Student: The site on Hypoxic response protein 1, from Archaea, mixes greasy helical surface with charged side chains and an exposed chain end. How can an antibody cover the first while satisfying the rest?

The target is: MQSVKISEVMTKKVLTVDPATSLGETARKMYENRIGCLVVVEENRCVGIITERDFVRLFYQRIDPDSRVGEYMTKPAVTVSEDASVNEARNIMETHSIRHLPVVDRRGSLVGVVSIRDIFERVITLI

The starting Fv is: VH: EVKLVESGGGLGQPGGSLRLSCATSGFTISKYVMNWARQPPGKALEWLGFILRLENGGTTEYSASVKGRFTISRDNSQGILYLQMNTLRAEDSATYYCARRDKGKMDYWGQGTSVTVSS VL: DVLMTQTPLSLPVSLGDQASISCRFSQSPFGLEDHIVIEWYLQKSGQSPKLLIYKASNRFSGVPDRFSGSGSGTDFTLKISRVEAEDLGVYYCFQIYILLITFGGGTKLEIK

Modelled complex:
Amino acid sequence: MQSVKISEVMTKKVLTVDPATSLGETARKMYENRIGCLVVVEENRCVGIITERDFVRLFYQRIDPDSRVGEYMTKPAVTVSEDASVNEARNIMETHSIRHLPVVDRRGSLVGVVSIRDIFERVITLI
Amino acid sequence: EVKLVESGGGLGQPGGSLRLSCATSGFTISKYVMNWARQPPGKALEWLGFILRLENGGTTEYSASVKGRFTISRDNSQGILYLQMNTLRAEDSATYYCARRDKGKMDYWGQGTSVTVSS
Amino acid sequence: DVLMTQTPLSLPVSLGDQASISCRFSQSPFGLEDHIVIEWYLQKSGQSPKLLIYKASNRFSGVPDRFSGSGSGTDFTLKISRVEAEDLGVYYCFQIYILLITFGGGTKLEIK
């Protein structure tokens, strides 16, 4: 075992919505579950991601909360393999200036999500 | 009493190999994160890598300067930490230290062992 | 990659002086929370490093209270309120940020 894998520090219980879900319902789900991002999934595949920062923009732009999340989500989502190292995931997040990263298996199916804050906290526990 | 003692240093040749040992006593090595660091003559300390506790799978991490060339391992039954140094370079000349990490700090260090790689 | 900048490289003092050593990230991390782990070590001539401060401000057991650590975000400071002869040597900050692990370049505390 040569490196700490992202699968060792990721969150495995991933809350998702489909692209037809309204922005309002998406925001409610994020708020009630105290999560900073929500992965958008279609037929078990990650098709996008939406974050609290995105909702700040949507609020400023006065976007109708009944609009579909699929219209405003970040797409395509930047993802990382479950077999990737923590350093690889950090590099991806730095390169794309993102703080959340969906984790996928080799079939492209969503298996987890990781935030930069969660990685930091969980890595410190390890070392 | 916790002790760490490095050995196995000496003269190496470019492209060659050396294995350093860190003999430990006074604690169970598998229950701690163990580190290697080095210090070239007259220069700053450099972190090289660690090996995690056995309960965390004994996973290793390395600095970019040595990744792919050096390997950290340990013999949990004998309480010995190892640094396998392959593909030696002149810039690997340094004093090498092992250190125990406990509760977020490197609380015990060995006295170091000197490695010289002739160029 | 993230670089640690430690200043000054040399700090000449008289005994009894206050000394201050700075450690700074060369790049901005994602946040300014408590995600950066900072430790301070002293290496006296001919000796291995010894821990002084961990988690930026916690003195290790047996470290005199004239040593104090402070800072947050990307800027951290070690202070010595009254330098004694036993304090001479090279001080290193040590930083952990999501498996980016590095020592600073060192600060040699020496007599003027």

Tutor: It needs close nonpolar fit, with polar partners nearby. Every structure and binding outcome here comes from a model, not a measurement. Numbering runs sequentially along each chain. Binder residues carry HC (heavy chain) or LC (light chain); unprefixed residues are the target's.

Initially, HC V33, HC F50 and HC L52 surround the terminal I127. The light chain's CDR1 and CDR3 cover the helices around R90 and F120.

Student: Is LC D34->E with LC L99->K a gain or a loss?

Tutor: A large predicted loss. LC E34 gains a salt bridge to R117, but the CDR3 leucine lay against V4, V86, V123 and I127, and lysine instead puts positive charge near R90. Lost packing and repulsion probably outweigh the bridge.

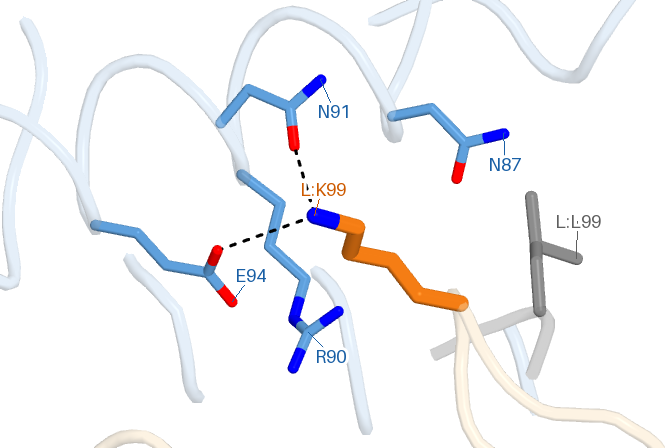
LC L99->K near target N87, R90 and E94, with the old binder overlaid on the new pose (old side chain gray, new orange, target blue). Throughout, dashed lines are the polar contacts of just the one model drawn; the discussion ignores those that don't recur across predictions.

Student: Should HC R101->S with LC L99->P keep, gain or lose binding?

Tutor: It is likely to lose binding. Serine gives up a faint CDR3 contact with I127, and proline trades leucine's hydrophobic partners for R90, plausibly the greater cost.

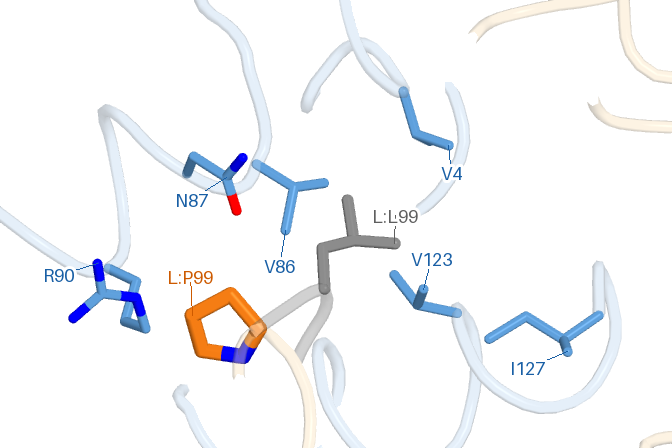
LC L99->P with target V4, V86, R90 and V123.

Student: Does HC E55->R with LC L100->D favour binding?

Tutor: The prediction favours it, and this mutant becomes the current lead. In CDR3, LC L100 merely rested against R90, whereas aspartate forms a salt bridge. HC position 55, in CDR2, makes no lasting contact either way. Charge pairing is the likelier explanation, though neither mutation is isolated.

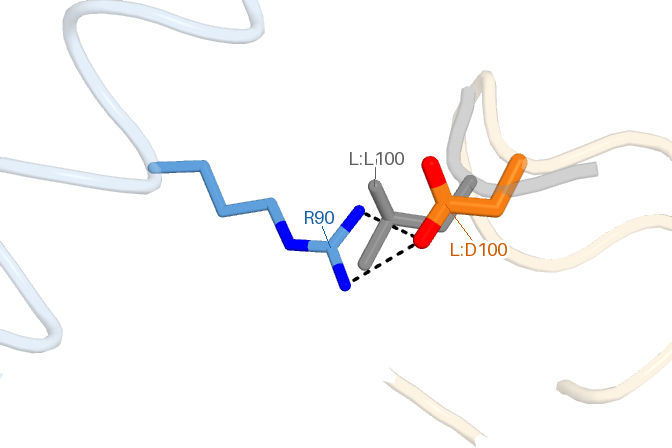
LC L100->D beside target R90.

Student: Does LC H35->L with LC D100->L outperform the current lead?

Tutor: No, they are predicted to perform alike. In CDR1, LC L35 keeps F120 and exchanges R117 for I116. The R90 salt bridge disappears, but LC Y97 gains a hydrogen bond to E94, perhaps compensating. LC H35 and LC D100 stay.

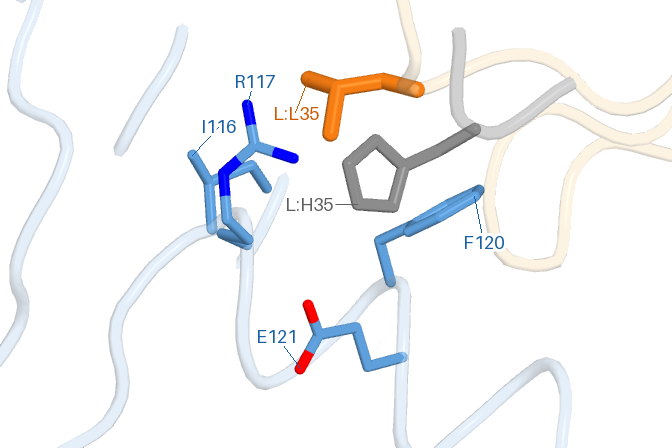
LC H35->L with target I116, R117 and F120.

Student: Does HC R101->L with LC I96->K compromise recognition?

Tutor: Yes, in the model. Leucine touches I127 but cannot supply arginine's hydrogen bond to its backbone. LC I96 fitted against I124 and I127, which lysine only grazes; a charge probably suits that greasy spot poorly.

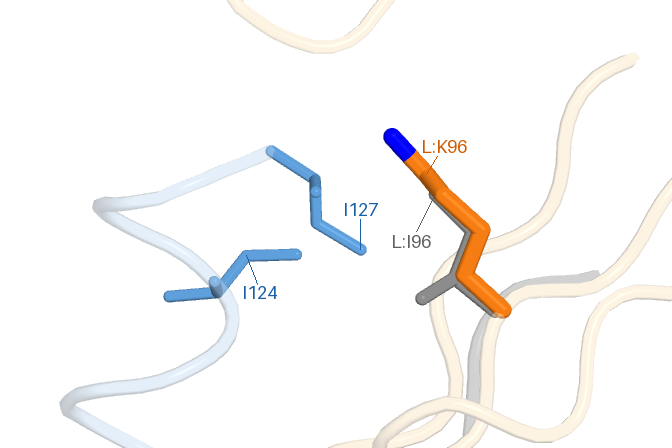
LC I96->K beside target I124 and I127.

Student: With HC V33->R, HC N56->S, HC T59->N and LC L99->V, does the binder hold on differently?

Tutor: Yes, its predicted hold is far weaker. The original residues touched I127, L126, S3 and V4, and V86 and V123, respectively. No reliable pose emerges, so contacts cannot identify the cause.

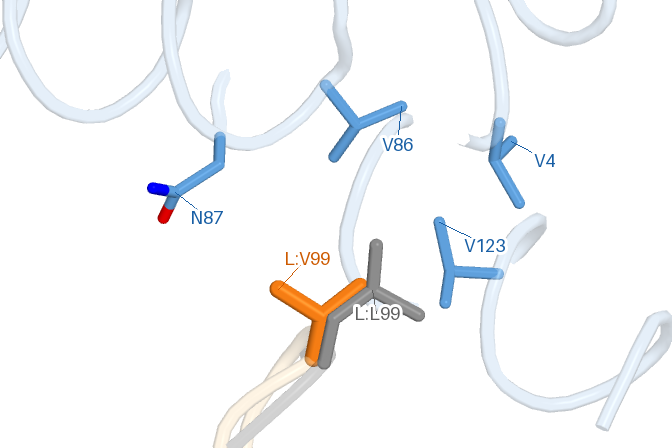
LC L99->V with target V4, V86 and V123.

Student: Gain or loss for LC L32->S with LC L99->F?

Tutor: A predicted wash, so the lead stays. Serine surrenders CDR1 contacts with I116, R117 and F120. Phenylalanine retains V86 and V123, reaches V4, and hydrogen-bonds to N87 through its backbone. A larger hydrophobe seems tolerable there.

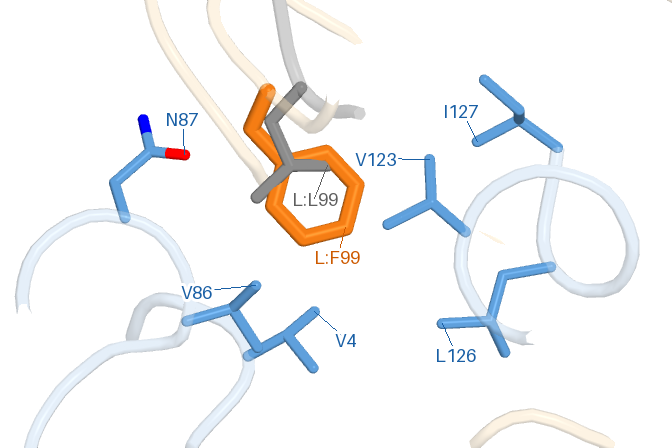
LC L99->F with target V4, V86, N87 and V123.

Student: What is expected of HC L52->M, HC R53->Q, LC I98->L and LC L99->F?

Tutor: A large loss of predicted binding. Methionine drops I127, while glutamine keeps the hydrogen bond to L126's backbone. LC L98 exchanges I119 for V123, and LC F99 leaves V86 and V123 for N87 and R90. Since that phenylalanine was tolerated earlier, the combination may be responsible.

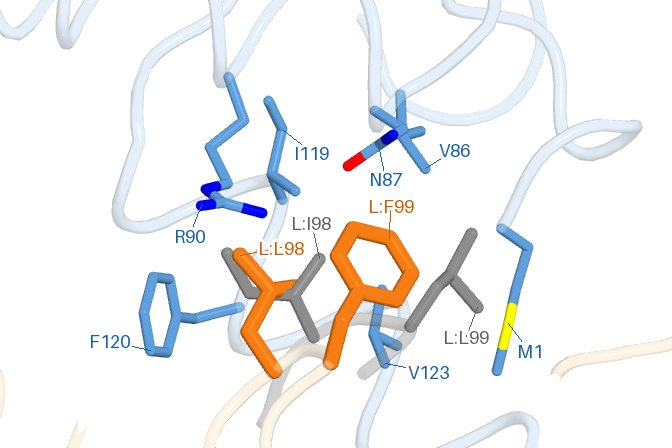
LC I98->L and LC L99->F with target V86, R90, I119 and F120.

Student: Does HC R101->P with LC L32->P favour or disfavour binding?

Tutor: Neither, by prediction, and the lead stands. LC P32 preserves leucine's contacts with I116, R117 and F120. HC P101 loses the hydrogen bond to I127, suggesting that bond is dispensable.

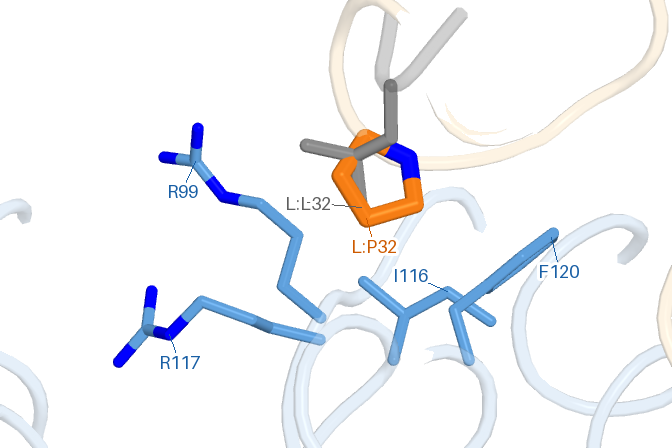
LC L32->P with target I116, R117 and F120.

Student: Does HC V33->I with LC V37->M outperform the lead?

Tutor: No, it is predicted to underperform badly. These CDR1 residues still touch I127 and I124, respectively, but HC L52 loses I127 and LC I96 loses I124. The extra bulk may displace neighbours, though the contacts hardly explain so large a drop.

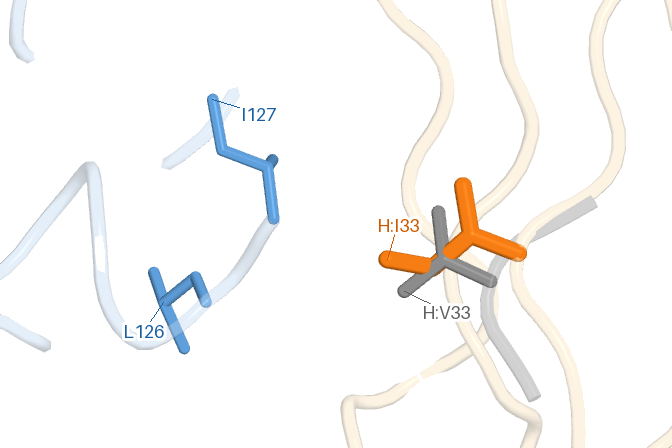
HC V33->I beside target L126 and I127.

Student: Do HC G58->E, LC L32->V, LC H35->Y and LC I98->F compromise recognition?

Tutor: No, predicted recognition improves, making this the current lead. LC F98 keeps isoleucine's R90, I119 and F120 contacts and adds V86 and I116. LC Y35 adds I116 to histidine's R117 and F120. LC V32 withdraws from the target, HC E58 now brushes M1, and LC E33 gains a salt bridge to R99. The rings plausibly cover the helices better, but no mutation earns credit alone.

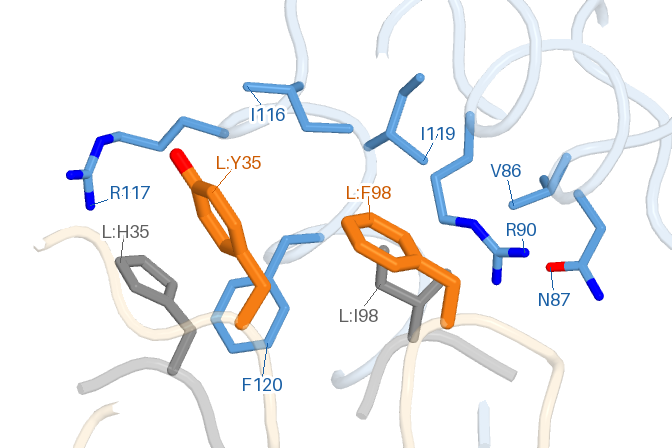
LC I98->F and LC H35->Y with target V86, R90, I116 and F120.

Student: Does HC F50->G with LC F98->Y change the hold?

Tutor: Yes, the modelled hold weakens greatly, with no trustworthy pose. Glycine removes a ring from beside I127, and tyrosine adds a hydroxyl to the ring that sat among V86, I116, I119 and F120. Either could be costly.

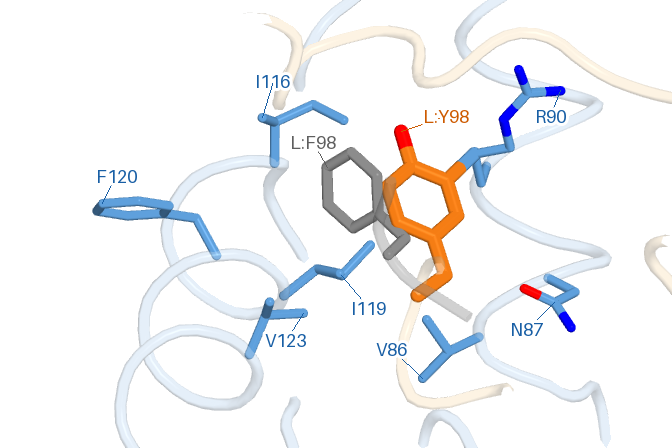
LC F98->Y with target V86, I116, I119 and F120.

Student: Is HC L52->I with HC N56->T a gain or a loss?

Tutor: Seemingly neither, in the model, so neither is kept. Isoleucine shifts from I127 to L126, and threonine leaves L126 to hydrogen-bond with E8. HC R53 loses its bond to L126 while HC L54 gains contacts, so CDR2's changes may balance.

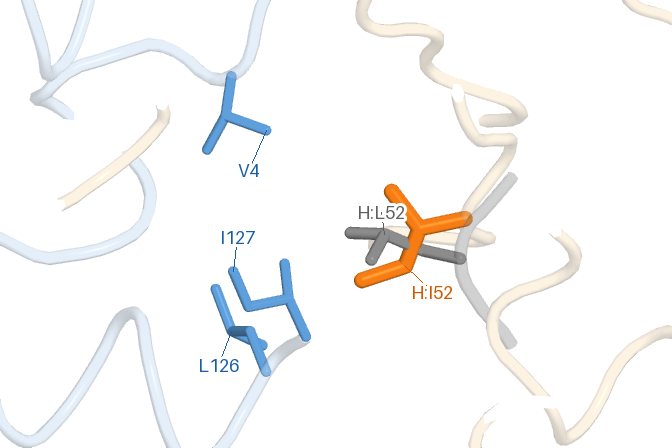
HC L52->I with target V4, L126 and I127.

Student: Should HC F50->S with LC E33->Y keep binding?

Tutor: It is likely to lose binding. Serine abandons I127, and tyrosine forfeits glutamate's salt bridges to R99 and R117. Neither finds a replacement partner, so both may contribute.

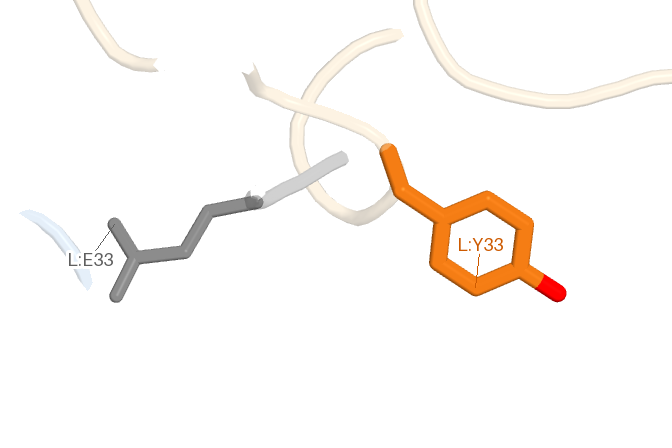
LC E33->Y, with the old binder overlaid on the new pose and no target residue close enough to draw.

Student: Do HC N56->D, HC T59->G, HC R101->I and LC Y97->F favour binding?

Tutor: The prediction strongly disfavours them. Aspartate still touches L126, but glycine loses M1, S3 and V4, only skimming Q2. Isoleucine loses the I127 hydrogen bond. Phenylalanine keeps its backbone bond to R90 but lacks the hydroxyl that bonded E94. Several small losses may add up.

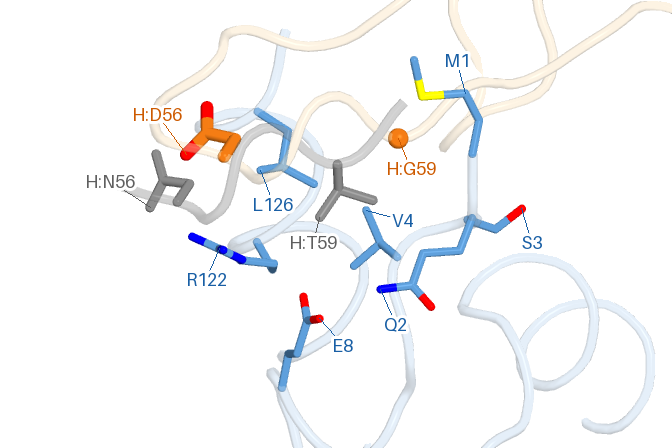
HC T59->G and HC N56->D with target M1, S3, V4 and L126.

Student: Does HC L52->I with HC R53->K outperform the lead?

Tutor: No, they are predicted to perform alike, and the lead stays. Isoleucine loosens the I127 contact, and lysine loses arginine's hydrogen bonds to the T125 and L126 backbone. Those contacts appear inessential.

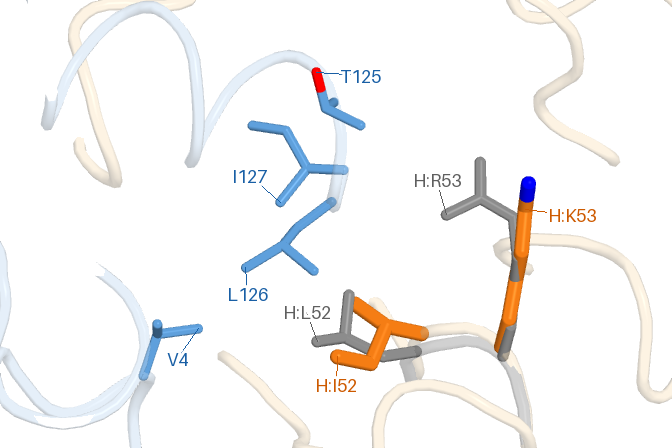
HC L52->I and HC R53->K with target T125, L126 and I127.

Student: Which design comes out best overall?

Tutor: The one carrying HC E55->R, HC G58->E, LC L32->V, LC H35->Y, LC I98->F and LC L100->D. Its interface is confidently modelled, and it is predicted to bind better than the start.

Its sequence is: VH: EVKLVESGGGLGQPGGSLRLSCATSGFTISKYVMNWARQPPGKALEWLGFILRLRNGETTEYSASVKGRFTISRDNSQGILYLQMNTLRAEDSATYYCARRDKGKMDYWGQGTSVTVSS VL: DVLMTQTPLSLPVSLGDQASISCRFSQSPFGVEDYIVIEWYLQKSGQSPKLLIYKASNRFSGVPDRFSGSGSGTDFTLKISRVEAEDLGVYYCFQIYFLDITFGGGTKLEIK

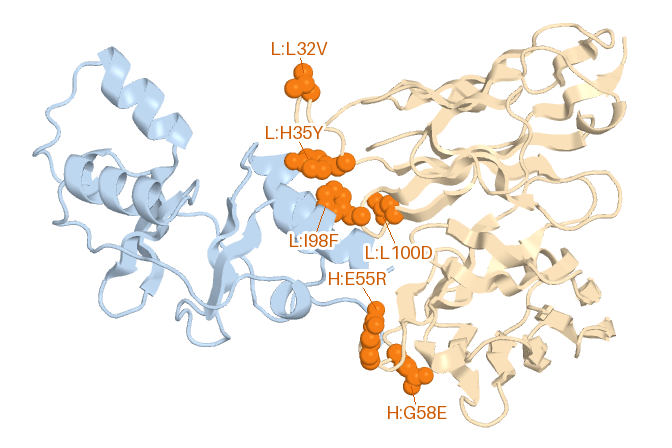
The final complex, target pale blue and binder pale orange, with side chains that differ from the start as orange spheres.

Student: So what does this target want?

Tutor: The predictions favour a hydrophobic centre, with LC F98 and LC Y35 against I116 and F120, and a sizeable nonpolar residue at LC position 99 near V86. Around I124 and I127, they favour compact LC V37 and HC V33 alongside the ring of HC F50.

At the rim, they favour LC E33 facing R99 and R117, LC Y97 bonding E94, and HC T59 against the target's first residues. LC D100 suits R90, though that bridge seems replaceable. LC L32, HC R53 and HC R101 tolerate some substitutions.

They discourage lysine at LC positions 96 and 99, proline at LC position 99, shrinking HC F50, and enlarging both valines together. Because the mutations came in groups, each single-position preference remains an inference.